The target is an SHSP domain-containing protein from Acidobacteriota.

Target sequence: MRTRIQAVVLPSEVGDFADEVHQVFLELGRTLGAEGLTAECSPAIDIYETDDAIEVVVDLPGVDRGAVRVIIKGDDVLVAGEKTARKARGESSFHLVERGYGRFARAVRLARPCDSHGARATLVDGELRVRLPKIADRRGRGVQIPIDAPPSSSHAH

Starting binder: MLKVEIYKLESDDKNKRKFEIIIDGKEYYASSEKDNIIFKSEENGIKIIIDKDDHAIIIKNKDDIKL

Predicted complex (target, then binder):
Amino acid sequence: MRTRIQAVVLPSEVGDFADEVHQVFLELGRTLGAEGLTAECSPAIDIYETDDAIEVVVDLPGVDRGAVRVIIKGDDVLVAGEKTARKARGESSFHLVERGYGRFARAVRLARPCDSHGARATLVDGELRVRLPKIADRRGRGVQIPIDAPPSSSHAH
Amino acid sequence: MLKVEIYKLESDDKNKRKFEIIIDGKEYYASSEKDNIIFKSEENGIKIIIDKDDHAIIIKNKDDIKL
């Protein structure tokens, strides 16, 4: 006896994040495709640069903050999560479905090196906004670097 | 459009999960004792990851995959 396996199709851009995407989907829900909606969900993204940061803006209308994850790896930003259809409780049926539902994952490569530790994200009014500070431009600035002490002959403890 | 179907097969070894992968009518097989089973097809430009709960993620270079 063979059983059909449900699948989600993700864009190639997420290939290096496969394990992270898998973990996100496990954390968000135990039952993939439980609602039976398999429409592709591919949120639109803008990326823009200011003097001190790069901002990634993702359209996630109707997505709860707990249903999305942002992961930064090197110069890549992964946005992954799930958009569920909101239906009235009790009996209901769709007459038309044009909105994208289900699991999503998008990945973008940043054009500039950024400080991933300083990155912050907000989800407001259906817009996920990830702000990544750029690594500071050092042209025209002097930077004093530390001179390390040689290894101590008295080893601390 | 690339049509992909994935089926779980019966296995005599309860620690080894077996799957049939059908890509445009051509049959492929994957099995492993690992929690995550990875199938790659350079010919079709896809990578399939099947997790411990038998859910699949398909990553492709082409525009369309039909489930």
């Amino acid at each position: 006896m063979r059983t059909r396996i449900q699948a989600v199709v993700l864009p190639s851009e997420v290939g290096d994040f496969a394990d992270e995407v898998h973990q996100v989907f496990l954390e968000l829900g135990r039952t993939l495709g439980a609602e039976g909606l398999t429409a592709e969900c591919s949120p639109a993204i803008d990326i823009y640069e200011t003097d001190d940061a790069i901002e990634v803006v993702v359209d996630l209308p109707g997505v709860d903050r707990g249903a999305v994850r942002v992961i930064i790896k090197g110069d890549d930003v992964l946005v992954a999560g799930e958009k569920t259809a909101r239906k009235a409780r009790g009996e209901s049926s769709f007459h038309l479905v044009e909105r994208g539902y289900g699991r999503f994952a998008r990945a973008v490569r940043l054009a500039r090196p950024c400080d991933s530790h300083g990155a912050r994200a907000t989800l407001v009014d259906g817009e996920l906004r990830v702000r990544l500070p750029k690594i500071a431009d050092r042209r025209g600035r002097g930077v004093q670097i530390p001179i390390d002490a040689p290894p101590s002959s008295s080893h601390a403890h | 459009m690339l049509k992909v179907e994935i089926y779980k097969l019966e296995s005599d070894d309860k620690n080894k999960r077996k799957f049939e992968i059908i890509i445009d009518g051509k049959e492929y097989y994957a099995s492993s004792e690992k929690d995550n089973i990875i199938f790659k097809s350079e010919e079709n430009g896809i990578k399939i990851i099947i997790d411990k709960d038998d859910h699949a993620i398909i990553i492709k270079n082409k525009d369309d995959i039909k489930l």

Every structure and binding outcome here is a computed prediction, with no affinity measurement behind it.

## Step 1: Position 59

Changing the binder's Ile59 to Gln sends computed binding down. In the starting design, this isoleucine in strand 6 rests against the target's Ser12 and Gly15. The variant cannot be placed reliably on the target, so what the polar glutamine does instead is unclear. The starting design remains the current lead.

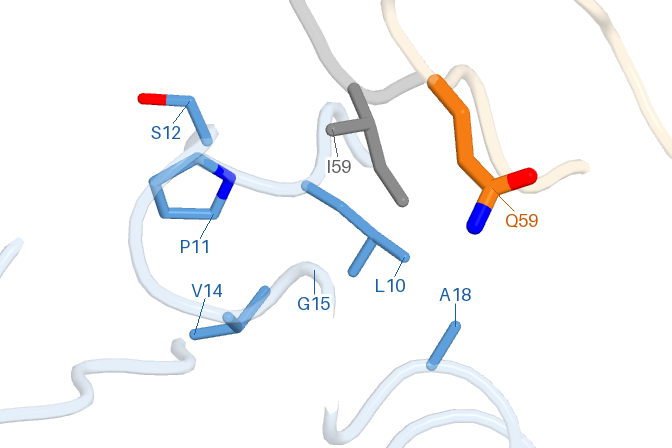
Ile59 to Gln, with the old side chain gray, the new one orange and target residues, including Ser12 and Gly15, blue. Here and below, any dashes link polar atoms that lie close in one sampled model; the text follows the consensus of the predictions, so the two can differ.

## Step 2: Position 61

With Asn61 to Lys, computed binding holds steady. Either side chain in this binder loop only grazes the target's Ser12, so the added charge probably has little to act on. The substitution is not kept.

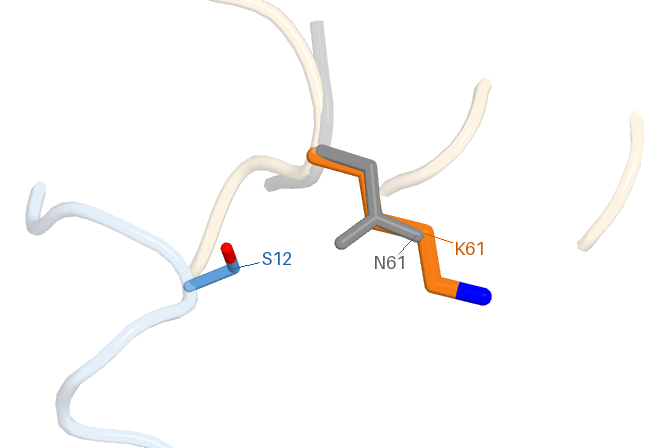
Asn61 to Lys beside target Ser12.

## Step 3: Position 56

Ala56 to Leu lowers computed binding and is discarded. The alanine, in binder strand 6, forms backbone hydrogen bonds with target Gln6 and Val8 and lies against Ala7. With leucine, no dependable complex emerges. Closely paired backbones may leave too little room here for a larger side chain.

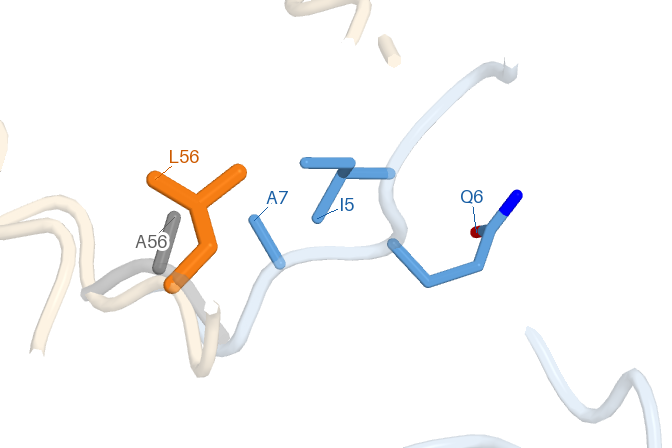
Ala56 to Leu with target Ile5, Gln6 and Ala7.

## Step 4: Position 60

Lys60 to Leu leaves computed binding about level. Both binder residues lean on target Val9 and pair with the backbone of Ser12, and leucine also pairs with Leu10. Binder Asn36 and Ile49 gain contact with target His22, while binder Ile59 loses its packing against target Ser12. The lysine's charge appears dispensable, but the current lead stays as it is.

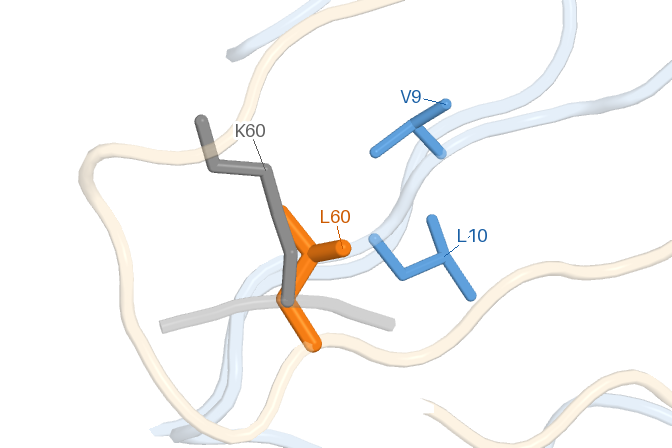
Lys60 to Leu near target Val9 and Leu10.

## Step 5: Position 67

Computed binding hardly moves with Leu67 to Thr. Neither version of the binder's last residue keeps a consistent contact with the target. A salt bridge appears elsewhere, between binder Glu5 and target Arg4, without evident benefit. Leucine stays.

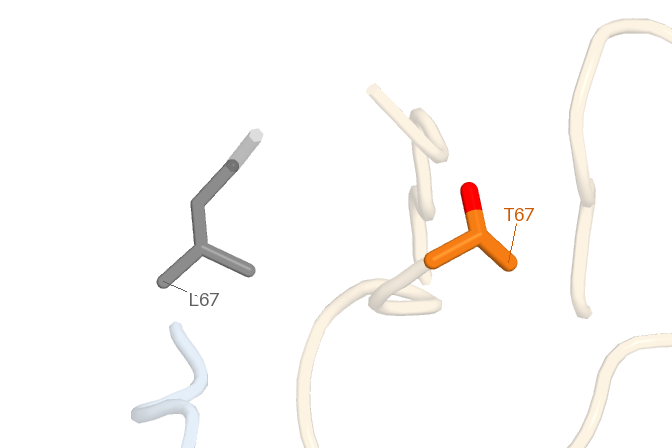
Leu67 to Thr, with the old binder overlaid on the new pose and no target residue near enough to draw.

## Step 6: Positions 7, 49 and 54

Together, Tyr7 to Gln, Ile49 to Glu and Asp54 to Glu drive computed binding far down. Tyr7, in binder strand 1, lies along target Arg2, Thr3 and Arg4, whereas binder Ile49 and Asp54 only brush target Ala18 and Ile5, respectively. The variant has no trustworthy placement and is dropped. Losing the broad aromatic surface is a plausible cause, though the three effects cannot be separated.

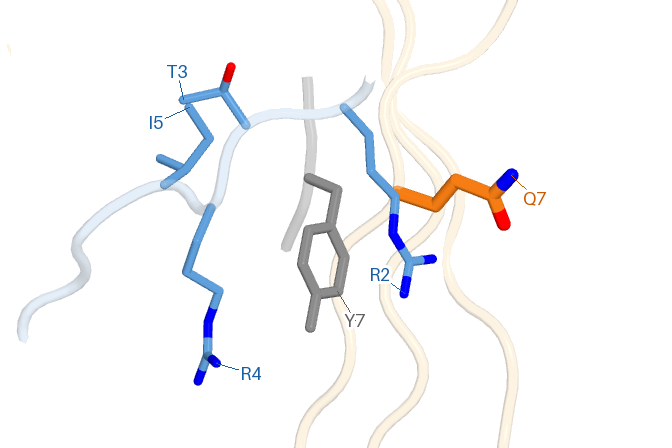
Tyr7 to Gln, overlaid on the earlier pose, with target Arg2 through Ile5.

## Step 7: Positions 51, 56 and 67

Computed binding falls steeply with Asp51 to Glu, Ala56 to Arg and Leu67 to Arg. In the current lead, binder Asp51 touches target His22, Ala56 pairs with the target backbone, and Leu67 has no lasting partner. The new complex is too uncertain to interpret. Crowding at position 56 would agree with step 3, but the other substitutions may contribute. None is kept.

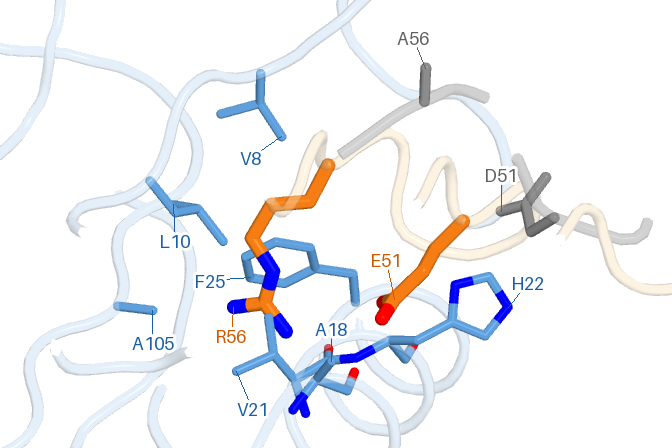
Ala56 to Arg and Asp51 to Glu, overlaid on the earlier pose, near target Val8, His22 and Phe25.

## Step 8: Positions 19, 51 and 53

Phe19 to Ile, Asp51 to Gln and Asp53 to Glu bring a large drop in computed binding. Beforehand, binder Phe19 meets target Ile5, binder Asp51 meets target His22, and binder Asp53 just reaches target Leu26. Afterward the binder finds no well-defined position, and the contacts do not reveal which substitution is responsible. The current lead stands.

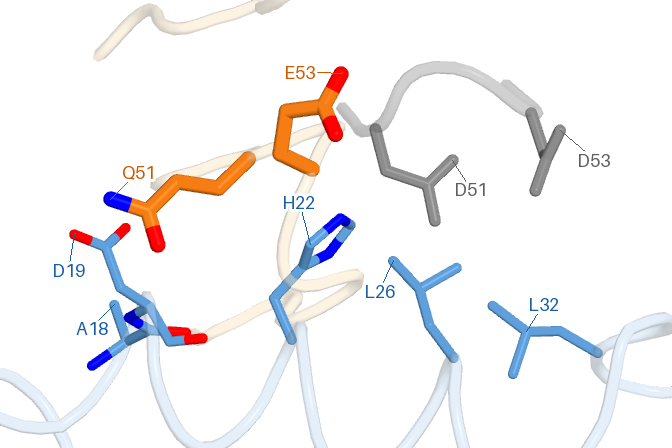
Asp51 to Gln and Asp53 to Glu, overlaid on the earlier pose, near target His22 and Leu26.

## Step 9: Positions 6, 20 and 55

When Ile6 to Ala, Glu20 to Gly and His55 to Phe are combined, computed binding goes down sharply. Binder Ile6 engages target Ile5 through both backbone and side chain, binder Glu20 forms a salt bridge with target Arg2, and binder His55 touches target Leu32. The set trims a hydrophobic side chain, removes a charge and swaps a ring all at once. It yields no reliable complex and is discarded, with no single substitution shown to be at fault.

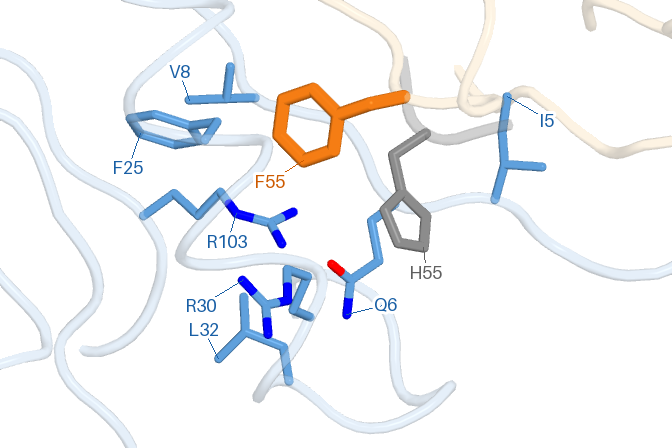
His55 to Phe among target Val8, Phe25, Leu32 and Arg103.

## Step 10: Position 9

Leu9 to Phe makes no real difference to computed binding. Both side chains, in binder strand 1, lie against target Arg2, so the ring seems to do the same job. Binder Glu10 gains a backbone hydrogen bond with target Met1, and binder Ile49 replaces Asp51 against target His22. Leucine is retained.

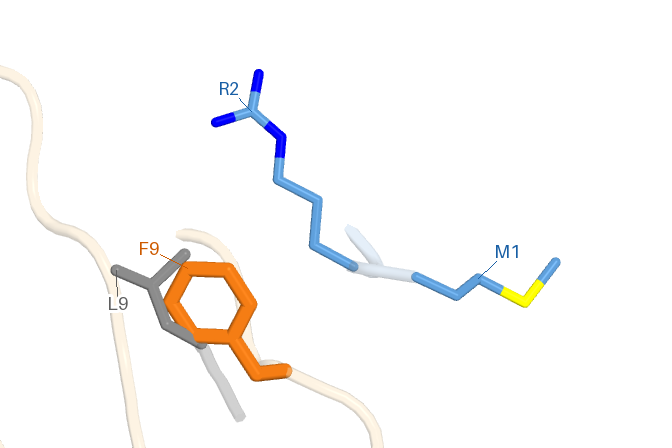
Leu9 to Phe beside target Met1 and Arg2.

## Step 11: Position 19

After Phe19 to His, computed binding is much the same. The phenylalanine in binder strand 2 presses on target Ile5, which the more polar histidine only skims. That contact apparently contributes little, and the current lead is unchanged.

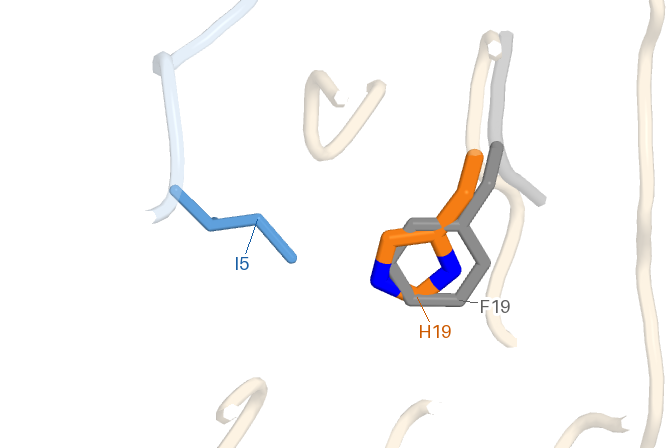
Phe19 to His next to target Ile5.

## Step 12: Position 6

Ile6 to Asp takes computed binding far down. The binder's isoleucine pairs with the backbone of target Ile5 and covers its side chain, while the aspartate variant has no convincing placement. A short, charged residue is a poor partner for hydrocarbon and tends to disfavor strands, so both packing and pairing may suffer. Isoleucine stays.

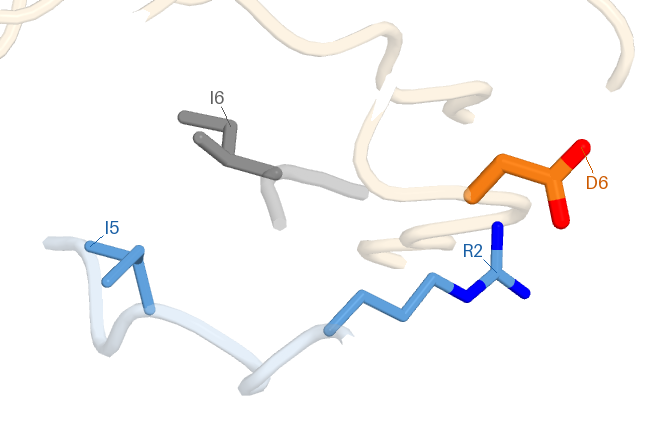
Ile6 to Asp, overlaid on the earlier pose, with target Arg2 and Ile5.

## Step 13: Positions 10, 61 and 65

Glu10 to Pro, Asn61 to Lys and Ile65 to Val leave computed binding essentially unchanged. All lie in binder loops. Proline preserves the contact with target Met1, position 61 still grazes target Ser12, and position 65 has no consistent partner either way. The set is not carried forward.

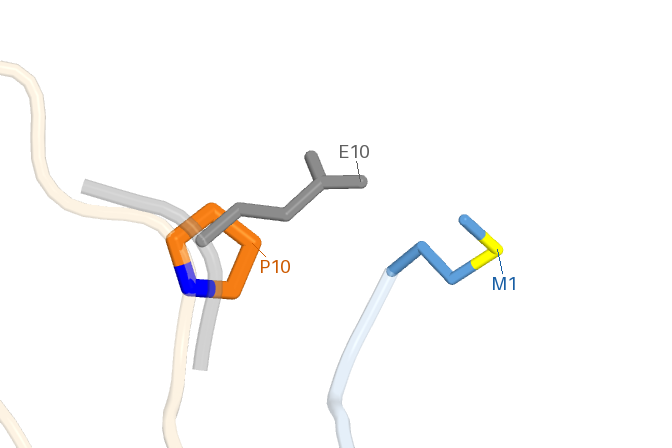
Glu10 to Pro beside target Met1.

## Step 14: Position 55

With His55 to Phe alone, computed binding goes up greatly. The histidine in binder strand 6 touches target Leu32, whereas phenylalanine settles against target Gln6, Ala7, Val8, Phe25 and Arg103. A nonpolar ring probably suits Val8 and Phe25 better, letting one residue span the target's N-terminal strand and its helix. Binder Asp53 also gains a backbone hydrogen bond to target Arg30, while binder Asp51 and Ile57 lose contact with target His22.

This variant becomes the current lead. The loss in step 9 therefore seems to trace to Ile6 to Ala, Glu20 to Gly or both, showing how companions can mask a useful substitution.

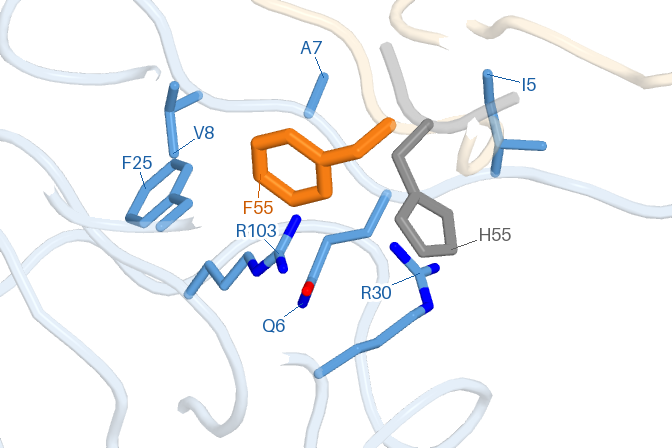
His55 to Phe with target Gln6, Ala7, Val8, Phe25 and Arg103.

## Step 15: Positions 59, 60 and 64

Adding Ile59 to Gln, Lys60 to Ser and Asp64 to Glu raises computed binding by a wide margin. Where binder Ile59 rests on target Ser12, glutamine lies against target Leu10 and Asp16 and hydrogen bonds to the backbone of Pro11, Gly15, Phe17 and Ala18. An amide both donates and accepts hydrogen bonds, which plausibly suits this loop leading into the target's helix.

Binder Ser60 gives up the lysine's backbone bonds to target Leu10 and Ser12. Binder Glu64, unlike the shorter aspartate, hydrogen bonds to target Ser12, although it approaches the like charge of Glu13. Elsewhere, binder Lys47 gains a salt bridge with target Asp16 and contact with Ala18, and binder Asn36 hydrogen bonds to target His22.

All three substitutions enter the current lead, and the credit belongs to the set. Gln59 alone lowers computed binding in step 1, so its value apparently depends on Phe55, Ser60, Glu64 or some combination.

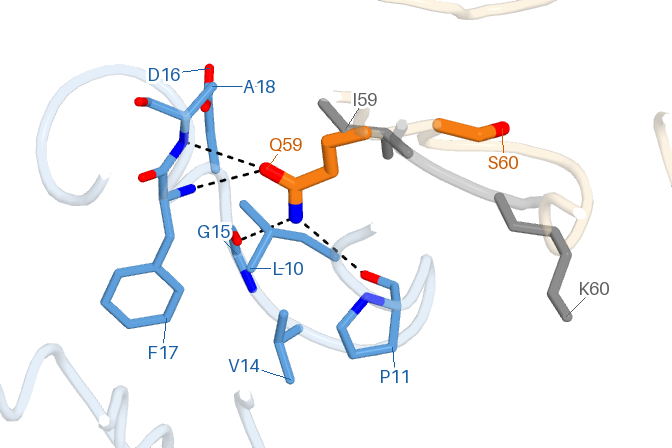
Ile59 to Gln and Lys60 to Ser with target Leu10, Pro11 and Val14 through Ala18.

## Step 16: Positions 49, 59 and 61

Ile49 to Asn, Gln59 to Phe and Asn61 to Phe pull computed binding far below that of the current lead. Binder Ile49 covers target Ala18 and His22, but asparagine scarcely reaches Ala18. Binder Phe59 still touches target Leu10, yet its ring cannot make the amide's hydrogen bonds. Binder Asn36 loses its bond to target His22, and binder Lys47 its contacts with target Ala18 and Asp19. New contacts, including binder Phe61 on target Ser12, evidently fail to compensate. The set is discarded, with each substitution's share unresolved.

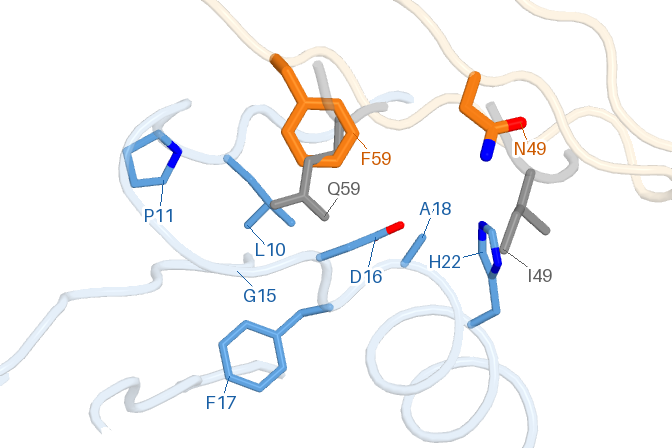
Gln59 to Phe and Ile49 to Asn near target Leu10, Asp16, Ala18 and His22.

## What the predictions favor

The best design overall comes from step 15 and carries His55 to Phe, Ile59 to Gln, Lys60 to Ser and Asp64 to Glu. Its computed binding is far above the start, and its interface is predicted with confidence.

Final binder: MLKVEIYKLESDDKNKRKFEIIIDGKEYYASSEKDNIIFKSEENGIKIIIDKDDFAIIQSNKDEIKL

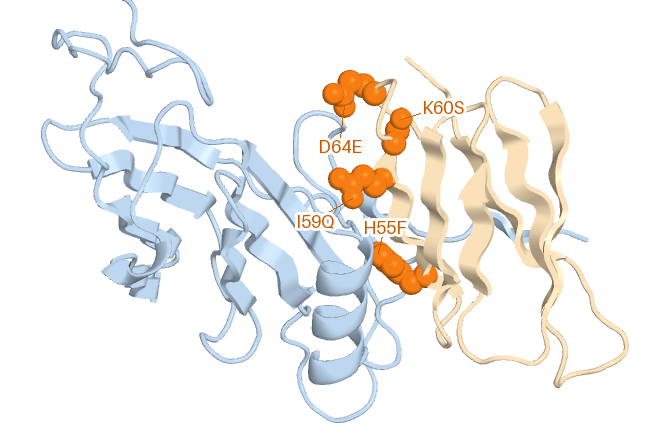
The final complex, with the target pale blue, the binder pale orange and side chains that differ from the start as orange spheres.

The predictions favor a binder that holds the target's N-terminal stretch by backbone pairing, through binder Ile6 and Lys8 in one strand and Ala56 and Ile58 in another. They prefer a hydrophobic side chain at binder position 6, a small one at 56, and a nonpolar aromatic ring at 55 that reaches target Val8 and Phe25. At 59 they favor an amide that bonds to the target's loop backbone, a benefit seen only alongside Phe55, Ser60 and Glu64. Binder Tyr7, Glu20 and Ile49 look worth preserving, though that evidence comes from combined substitutions.

Binder positions 9, 10, 61 and 65 tolerate the changes tried on the starting design, as do 19 with histidine, 60 with leucine and 67 with threonine. The predictions argue against aspartate at 6, bulk at 56, and stripping away the amide at 59 together with the hydrophobic contact at 49.